Target, a DUF1566 domain-containing protein from Pseudomonadota (possibly a single domain): MQIGEIRETLIVARRHWNDTGVDMVAGGSYHIVNTGSWWDLFIRTDADGYDSVLSQRLFETQRRVPQAKWFAAIGTIGENDTTAFVIGRELRWSASESGRLFAYANDVYGFYFNNFGRITMRIERIR

Starting design, a 65-residue minibinder: QEEEDEEEEDEEDVIRKAKAMARAFFLGESSEDGADVFKFKKTSSPPNQFFFALQLADFAEYLAQ

Predicted starting complex, target first:
Amino acid sequence: MQIGEIRETLIVARRHWNDTGVDMVAGGSYHIVNTGSWWDLFIRTDADGYDSVLSQRLFETQRRVPQAKWFAAIGTIGENDTTAFVIGRELRWSASESGRLFAYANDVYGFYFNNFGRITMRIERIR
Amino acid sequence: QEEEDEEEEDEEDVIRKAKAMARAFFLGESSEDGADVFKFKKTSSPPNQFFFALQLADFAEYLAQ
Repeated sequence: MQIGEIRETLIVARRHWNDTGVDMVAGGSYHIVNTGSWWDLFIRTDADGYDSVLSQRLFETQRRVPQAKWFAAIGTIGENDTTAFVIGRELRWSASESGRLFAYANDVYGFYFNNFGRITMRIERIR
Repeated sequence: QEEEDEEEEDEEDVIRKAKAMARAFFLGESSEDGADVFKFKKTSSPPNQFFFALQLADFAEYLAQ
């Protein structure tokens, strides 16, 4: 991704890995904005996600990113959860390593079948 | 299936799909919107099935409001 370039892609709630088509460059700085809403079964939320309601508290440790909210938009470098970082609705972020940006809704593996909708992710390279 | 998953959903569509999933899970009722539940029941551990049942109970409470 060249400096000053802007890409937009859809992040689909039912996909375990959304390929953004963006190759991050180590040392590069990026501005990432997520707009729209998606659904965790019947719960609508934006990309910042939501705090556990009712019985969901019992399963917080099983989230792919346990410390992040349900349905927070998450980014990774490659299909590798050890690189996960929270994007939310907006993030200014510097890449420490080069690789393809993937994204997903923070949920429990195996429960993606009951997720609906998608959000729009805009990625700009600043430096 | 991928193309349909990229569509924007409204609340009415989501409720219809969630109801179909509840019927599939608890009653074994076949439908297009509930079809993934049968795969989930075959492949998921008992604790995960219990979690889904709790989510559907929360959904039923939501509908009653």

The site is rich in aromatic side chains, many on loops. Binder helix 2 lies against target Trp39, Leu41, Phe113 and Phe116, while helices 3 and 4 cover target Phe42, Phe59, Phe111 and Phe113. The binder's acidic N-terminal segment meets target Arg14, Arg15 and Arg118. Every structure and outcome here is computed, coming from a model's assessment of a predicted interface rather than from measurement. All substitutions are in the binder.

Trial 1 combines Glu9Tyr and Asp36Gly, and predicted affinity falls sharply. Loop residue Glu9 rests on target Trp39 and Phe116, while Asp36 in helix 3 pairs with target Arg14 and touches Phe113. Glycine removes that charge and may loosen the helix, but the variant cannot be placed reliably, and neither substitution can be singled out.

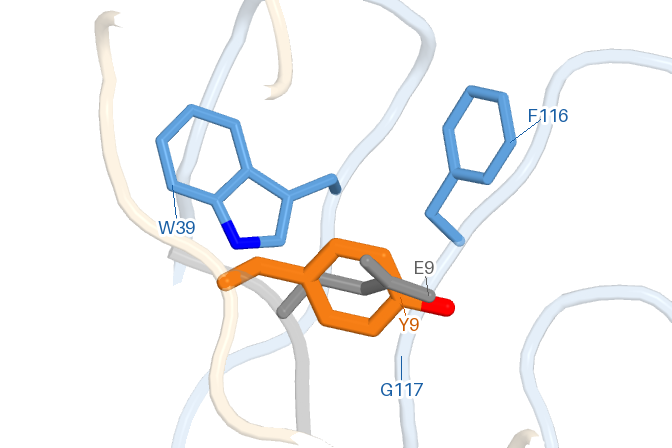
Glu9Tyr, with the old side chain in gray, the new one in orange, and target Trp39, Phe116 and Gly117 in blue. Each close-up shows one of several predicted models, with close polar atoms joined by dashes; a bond that most other predictions lack is treated as absent in the text.

Trial 2 pairs Glu9Tyr with Phe52Met, and the predicted effect is strongly negative. Phe52 in helix 4 lies against target Phe113 and Asn114, where a flexible methionine may replace a flat ring poorly. With no dependable model of the complex, the tyrosine's share is unknown.

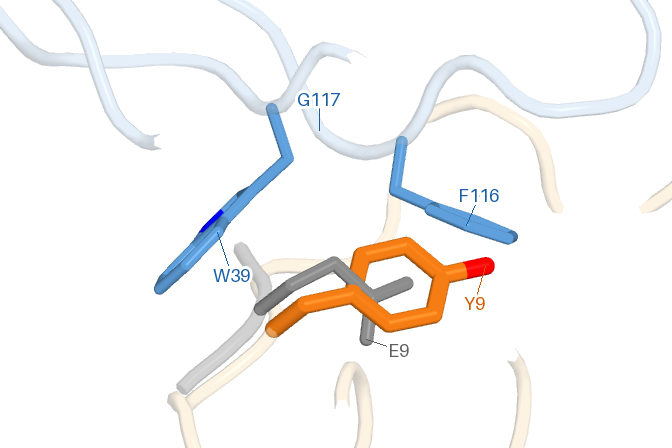
Glu9Tyr beside target Trp39, Phe116 and Gly117.

In trial 3, Glu7Lys, predicted affinity rises. Both residues only graze target Gly117 and Arg118 from a binder loop, so direct contacts do not explain the gain. Lysine may ease repulsion within this very acidic stretch of the binder. Lys7 is carried forward.

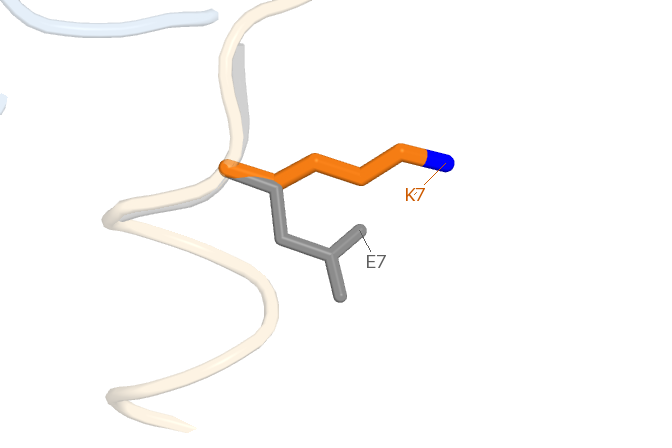
Glu7Lys, with no target residue near enough to draw.

Trial 4, Phe40Leu with Phe59Asp, is far inferior by the score to the best design so far. Phe40 in helix 3 meets target Phe111 and Phe113, and binder Phe59 in helix 4 meets target Phe42. No trustworthy arrangement emerges, plausibly because two aromatic contacts are disturbed and a charge lands beside a nonpolar ring.

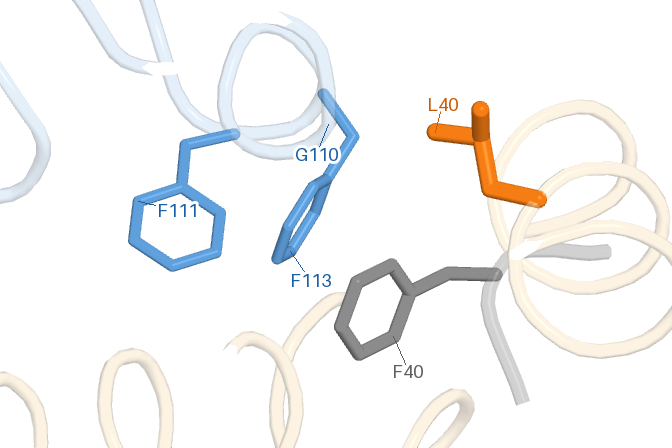
Phe40Leu near target Gly110, Phe111 and Phe113.

Asp5Gly and Leu54Asn, in trial 5, have a large negative predicted effect. Asp5 in helix 1 forms a salt bridge with target Arg14, and binder Leu54 in helix 4 leans on target Ser55. The variant's position is uncertain. Both replacements favor helices less, so the cost could lie in folding as well as contact.

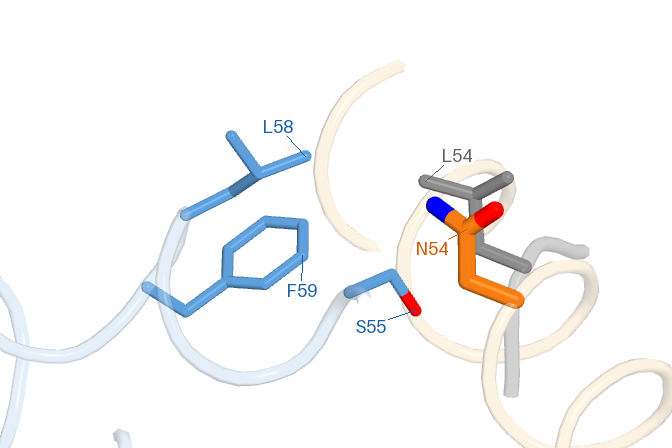
Leu54Asn near target Ser55, Leu58 and Phe59.

Trial 6 makes Glu6Leu, and predicted affinity is essentially unchanged. Either residue, in helix 1, touches target Leu10 and makes a backbone hydrogen bond to target Arg118. Neither contact needs a carboxylate, which may explain the tolerance. The substitution is not retained.

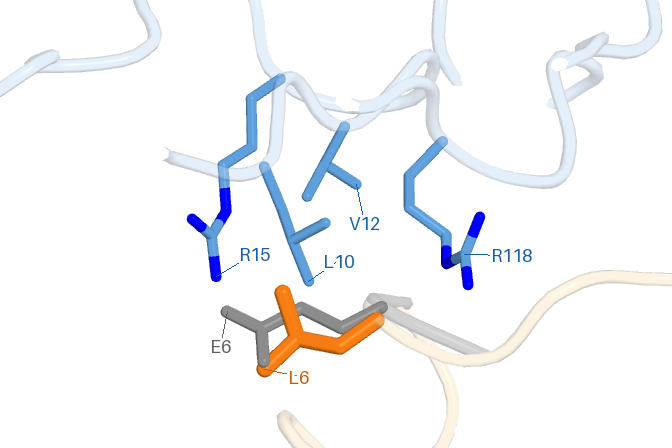
Glu6Leu among target Leu10, Val12, Arg15 and Arg118.

Trial 7 joins Glu6Leu to Glu9Tyr and is superior by the score. Leu6 keeps the backbone bond to target Arg118 but leaves Leu10. Tyr9 preserves the backbone bond to target Trp39 and the contact with Phe116, and also reaches Gly117. Binder Asp5 switches its salt bridge from target Arg14 to Arg15 and gains Val12. Since Glu6Leu alone is neutral, the tyrosine probably supplies the gain, at least alongside Leu6, perhaps by covering more of the target loop. This also shifts suspicion in the first two trials toward Asp36Gly and Phe52Met. Leu6 and Tyr9 are kept.

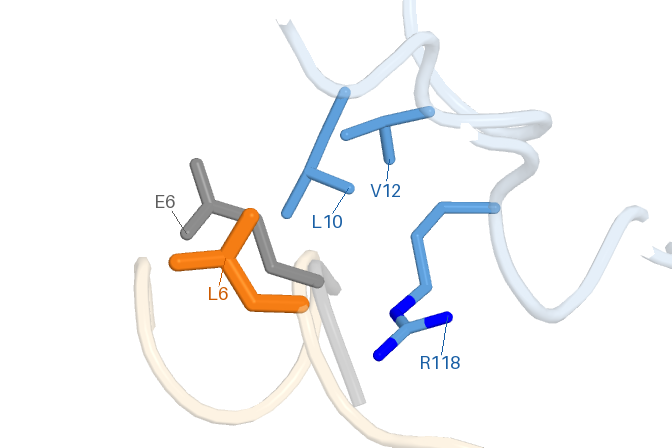
Glu6Leu with target Leu10, Val12 and Arg118.

With Asp58Phe, in trial 8, predicted affinity falls steeply. Asp58 in helix 4 sits against target Phe42 and Leu54. Those neighbors are hydrophobic, yet a rigid ring may be too bulky for the space, though no reliable structure is available to confirm this.

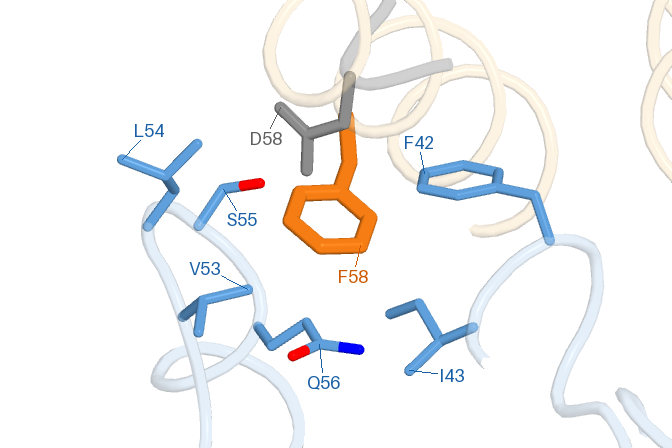
Asp58Phe near target Phe42, Leu54 and Ser55.

Trial 9, Phe59Ile, is much inferior by the score. Isoleucine still touches target Phe42 and adds Leu41, while binder Glu11 loses target Trp39. These shifts hardly account for so large a drop. Ring-to-ring packing on target Phe42 may matter more than hydrophobicity alone.

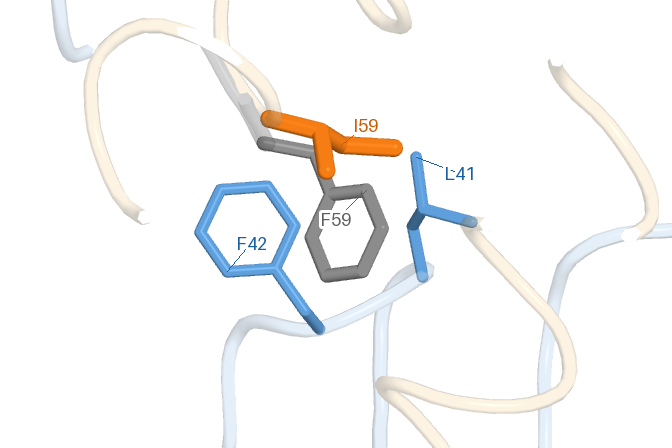
Phe59Ile beside target Leu41 and Phe42.

Trial 10 introduces Met21Gln and Phe52His, with a strongly negative predicted effect. Met21 in helix 2 lies on target Phe113, Asn114 and Phe116, and Phe52 on target Phe111, Phe113 and Asn114. Both replacements hydrogen-bond to Asn114, but of their packing only His52 against Phe113 remains. Binder Asp36, Phe40 and Asp58 also lose contacts with target rings. The new polar bonds appear to be poor compensation for nonpolar burial.

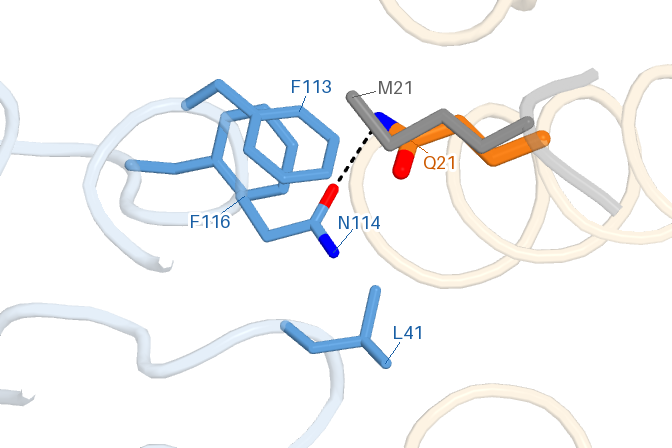
Met21Gln among target Leu41, Phe113, Asn114 and Phe116.

In trial 11, Phe51Trp with Phe52Trp, predicted affinity falls. Position 51 in helix 4 keeps target Phe59 but trades target Phe111 for Leu58. Position 52 gives up target Asn114, and binder Asn48 parts from Phe111. The larger rings seem to fit this surface less well together.

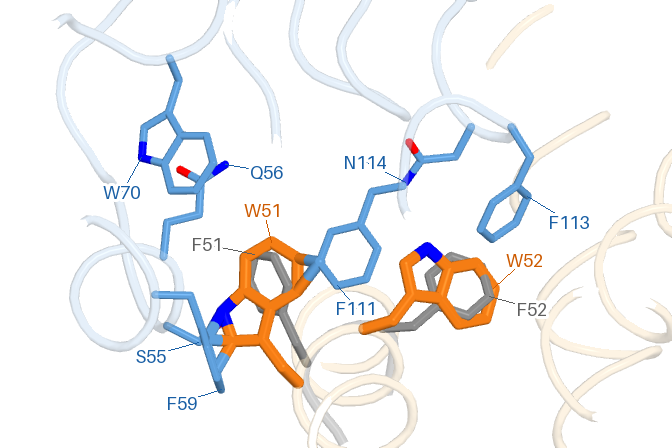
Phe51Trp and Phe52Trp facing target Phe59, Trp70, Phe111, Phe113 and Asn114.

Tyr9Glu and Tyr62Val make trial 12 far inferior by the score. The first removes the ring lying on target Phe116 and Gly117. The second shortens a helix 4 side chain that reaches target Phe42, and valine may not span the gap. The binder cannot be positioned with confidence, so this remains conjecture.

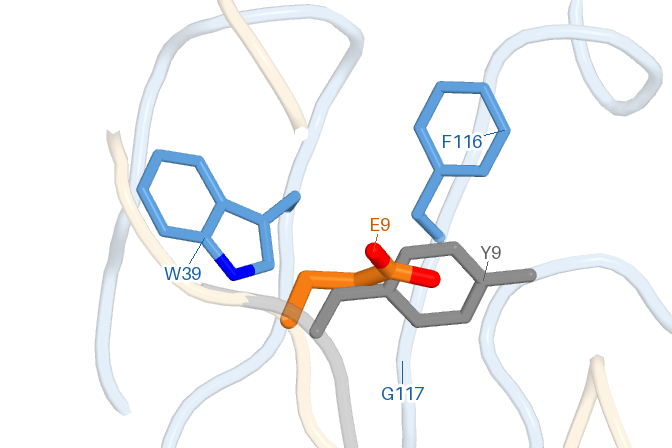
Tyr9Glu beside target Trp39, Phe116 and Gly117.

Trial 13, Tyr9Asp with Phe51Arg, has a roughly neutral predicted effect. Asp9 retains the backbone bond to target Trp39 and exchanges the tyrosine's packing for a hydrogen bond to the target Gly117 backbone. Arg51 still lies along target Phe59 and Phe111 and adds Val108, so its long chain and flat tip may stand in for a ring. The two effects could also offset each other. Neither substitution is adopted.

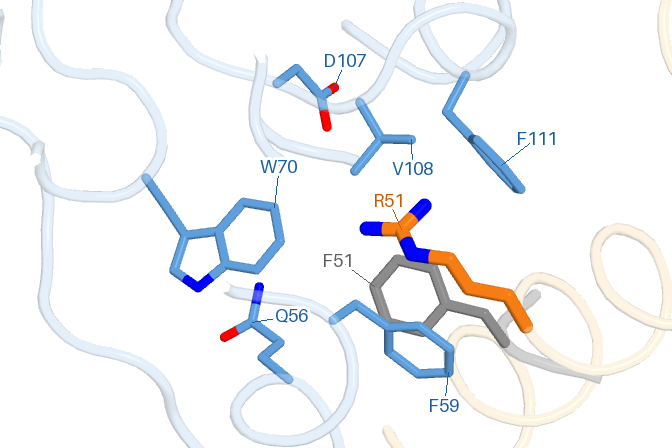
Phe51Arg near target Phe59, Trp70, Val108 and Phe111.

Trial 14 makes Ala18Val and Asp58Glu, and predicted affinity rises. Val18 in helix 2 offers a larger nonpolar group to the same partner, target Leu41. Glu58 leaves target Phe42, stays on target Leu54, and hydrogen-bonds to both the backbone and side chain of target Ser55, probably helped by its longer reach. Binder Val14, Phe51 and Phe52 gain target Phe42, Ser55 and Leu41, respectively. The credit cannot be divided, and both substitutions enter the best design so far.

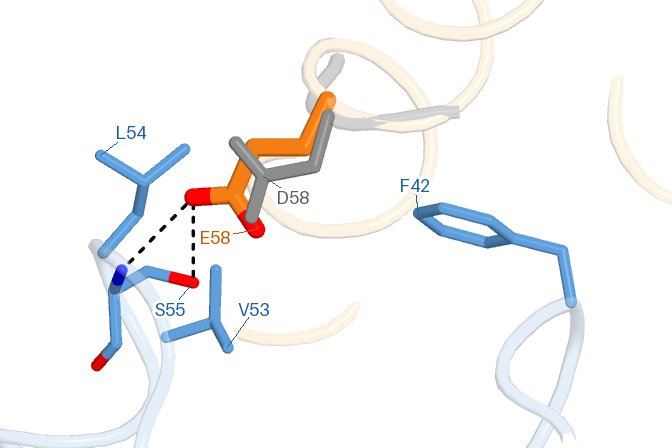
Asp58Glu with target Phe42, Val53, Leu54 and Ser55.

For Val14Glu, trial 15, the predicted effect is large and negative. Val14 in helix 2 nestles among target Trp39, Phe42 and Phe116. The variant yields no credible complex, consistent with the cost of burying a carboxylate among aromatic rings.

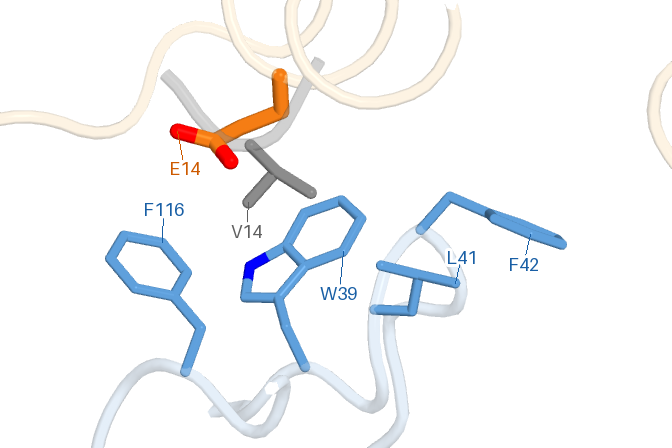
Val14Glu among target Trp39, Leu41, Phe42 and Phe116.

Trial 16 combines Phe51Lys and Phe52Thr, and predicted affinity falls a long way. Lys51 holds target Phe59 and Phe111 but drops Ser55, Gln56 and Trp70. Where Phe52 engages target Leu41, Phe111, Phe113 and Asn114, threonine merely brushes the two rings. Binder Val14 also loses target Phe116. The apparent tolerance of Arg51 suggests position 52 as the larger problem, without isolating it.

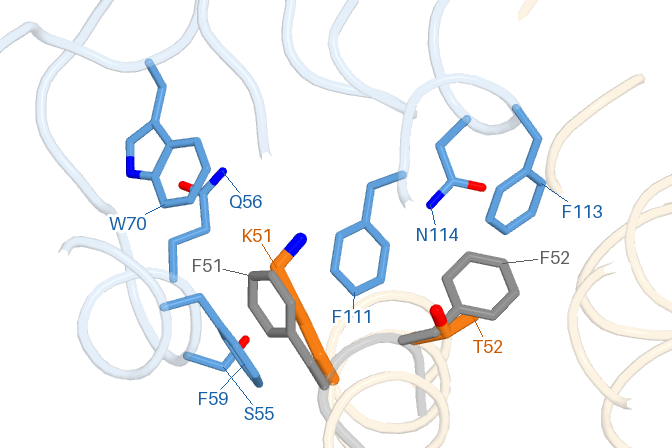
Phe51Lys and Phe52Thr facing target Phe59, Trp70, Phe111 and Phe113.

Trial 17, Tyr9Glu with Asn48Gly, is inferior by the score. Glu9 keeps target Trp39 and Phe116 but not Gly117, and glycine all but abandons the contact of Asn48, in helix 4, with target Phe111. Binder Asp5 loses its salt bridge to target Arg15, while Val14 and Phe52 lose target Phe42 and Phe111, suggesting a general loosening.

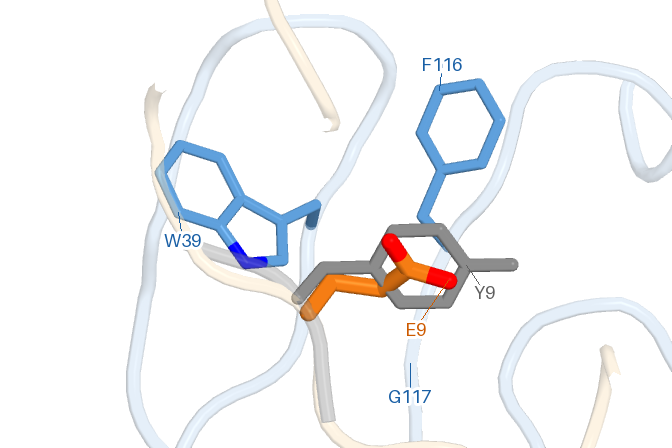
Tyr9Glu with target Trp39, Phe116 and Gly117.

Asp5Tyr and Val14Leu, in trial 18, have a strongly negative predicted effect. Tyr5 rests on target Arg14, giving up Val12 and the salt bridge to Arg15, which binder Glu2 takes over. Leu14 keeps target Trp39 and Phe116 but loses Phe42. Binder Met21 moves from target Phe116 to Leu41, and Phe52 leaves target Asn114. The missing charge, the bulkier leucine or both may be responsible.

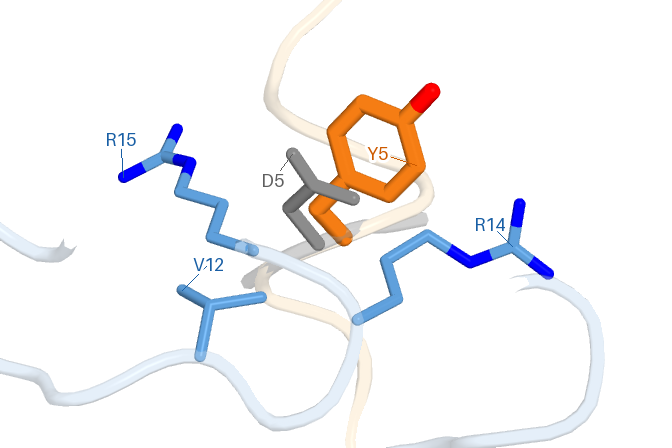
Asp5Tyr near target Val12, Arg14 and Arg15.

The best design overall comes from trial 14 and carries Glu6Leu, Glu7Lys, Glu9Tyr, Ala18Val and Asp58Glu. It is far superior to the start by the score, and its interface is predicted with confidence.

Final design: QEEEDLKEYDEEDVIRKVKAMARAFFLGESSEDGADVFKFKKTSSPPNQFFFALQLAEFAEYLAQ

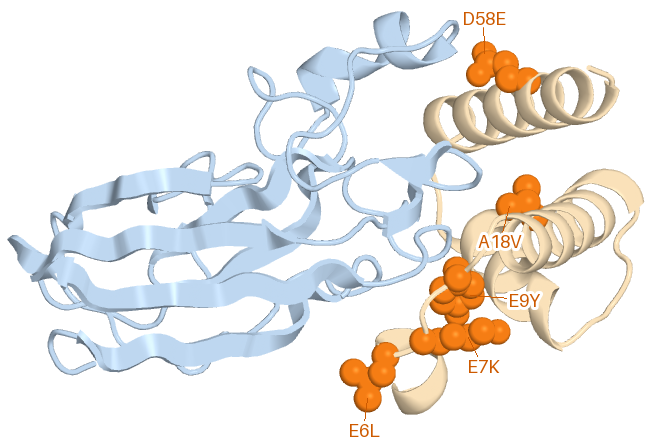
The final complex, with the target in pale blue, the binder in pale orange and the side chains that differ from the start as orange spheres.

The predictions favor a closely fitted nonpolar core against this target's aromatic surface. Binder Val14 sits among target Trp39, Phe42 and Phe116, with Val18 on target Leu41. Binder Met21, Phe40 and Phe52 cover the target loop bearing Phe111 and Phe113, and binder rings at 59 and 62 meet target Phe42. Position 51 suits phenylalanine and may accept arginine.

Around that core, they favor Glu58 bonding to target Ser55, acids at 5 and 36 facing target Arg15 and Arg14, and lysine over glutamate at 7. Position 9 holds a backbone bond to target Trp39 and seems to benefit from also reaching Gly117, as tyrosine does. The clearest things to avoid are an acid at 14, a bulky ring at 58 and loss of the ring at 59. Paired substitutions, with less certainty, also argue against replacing Phe52 or exchanging core packing for hydrogen bonds.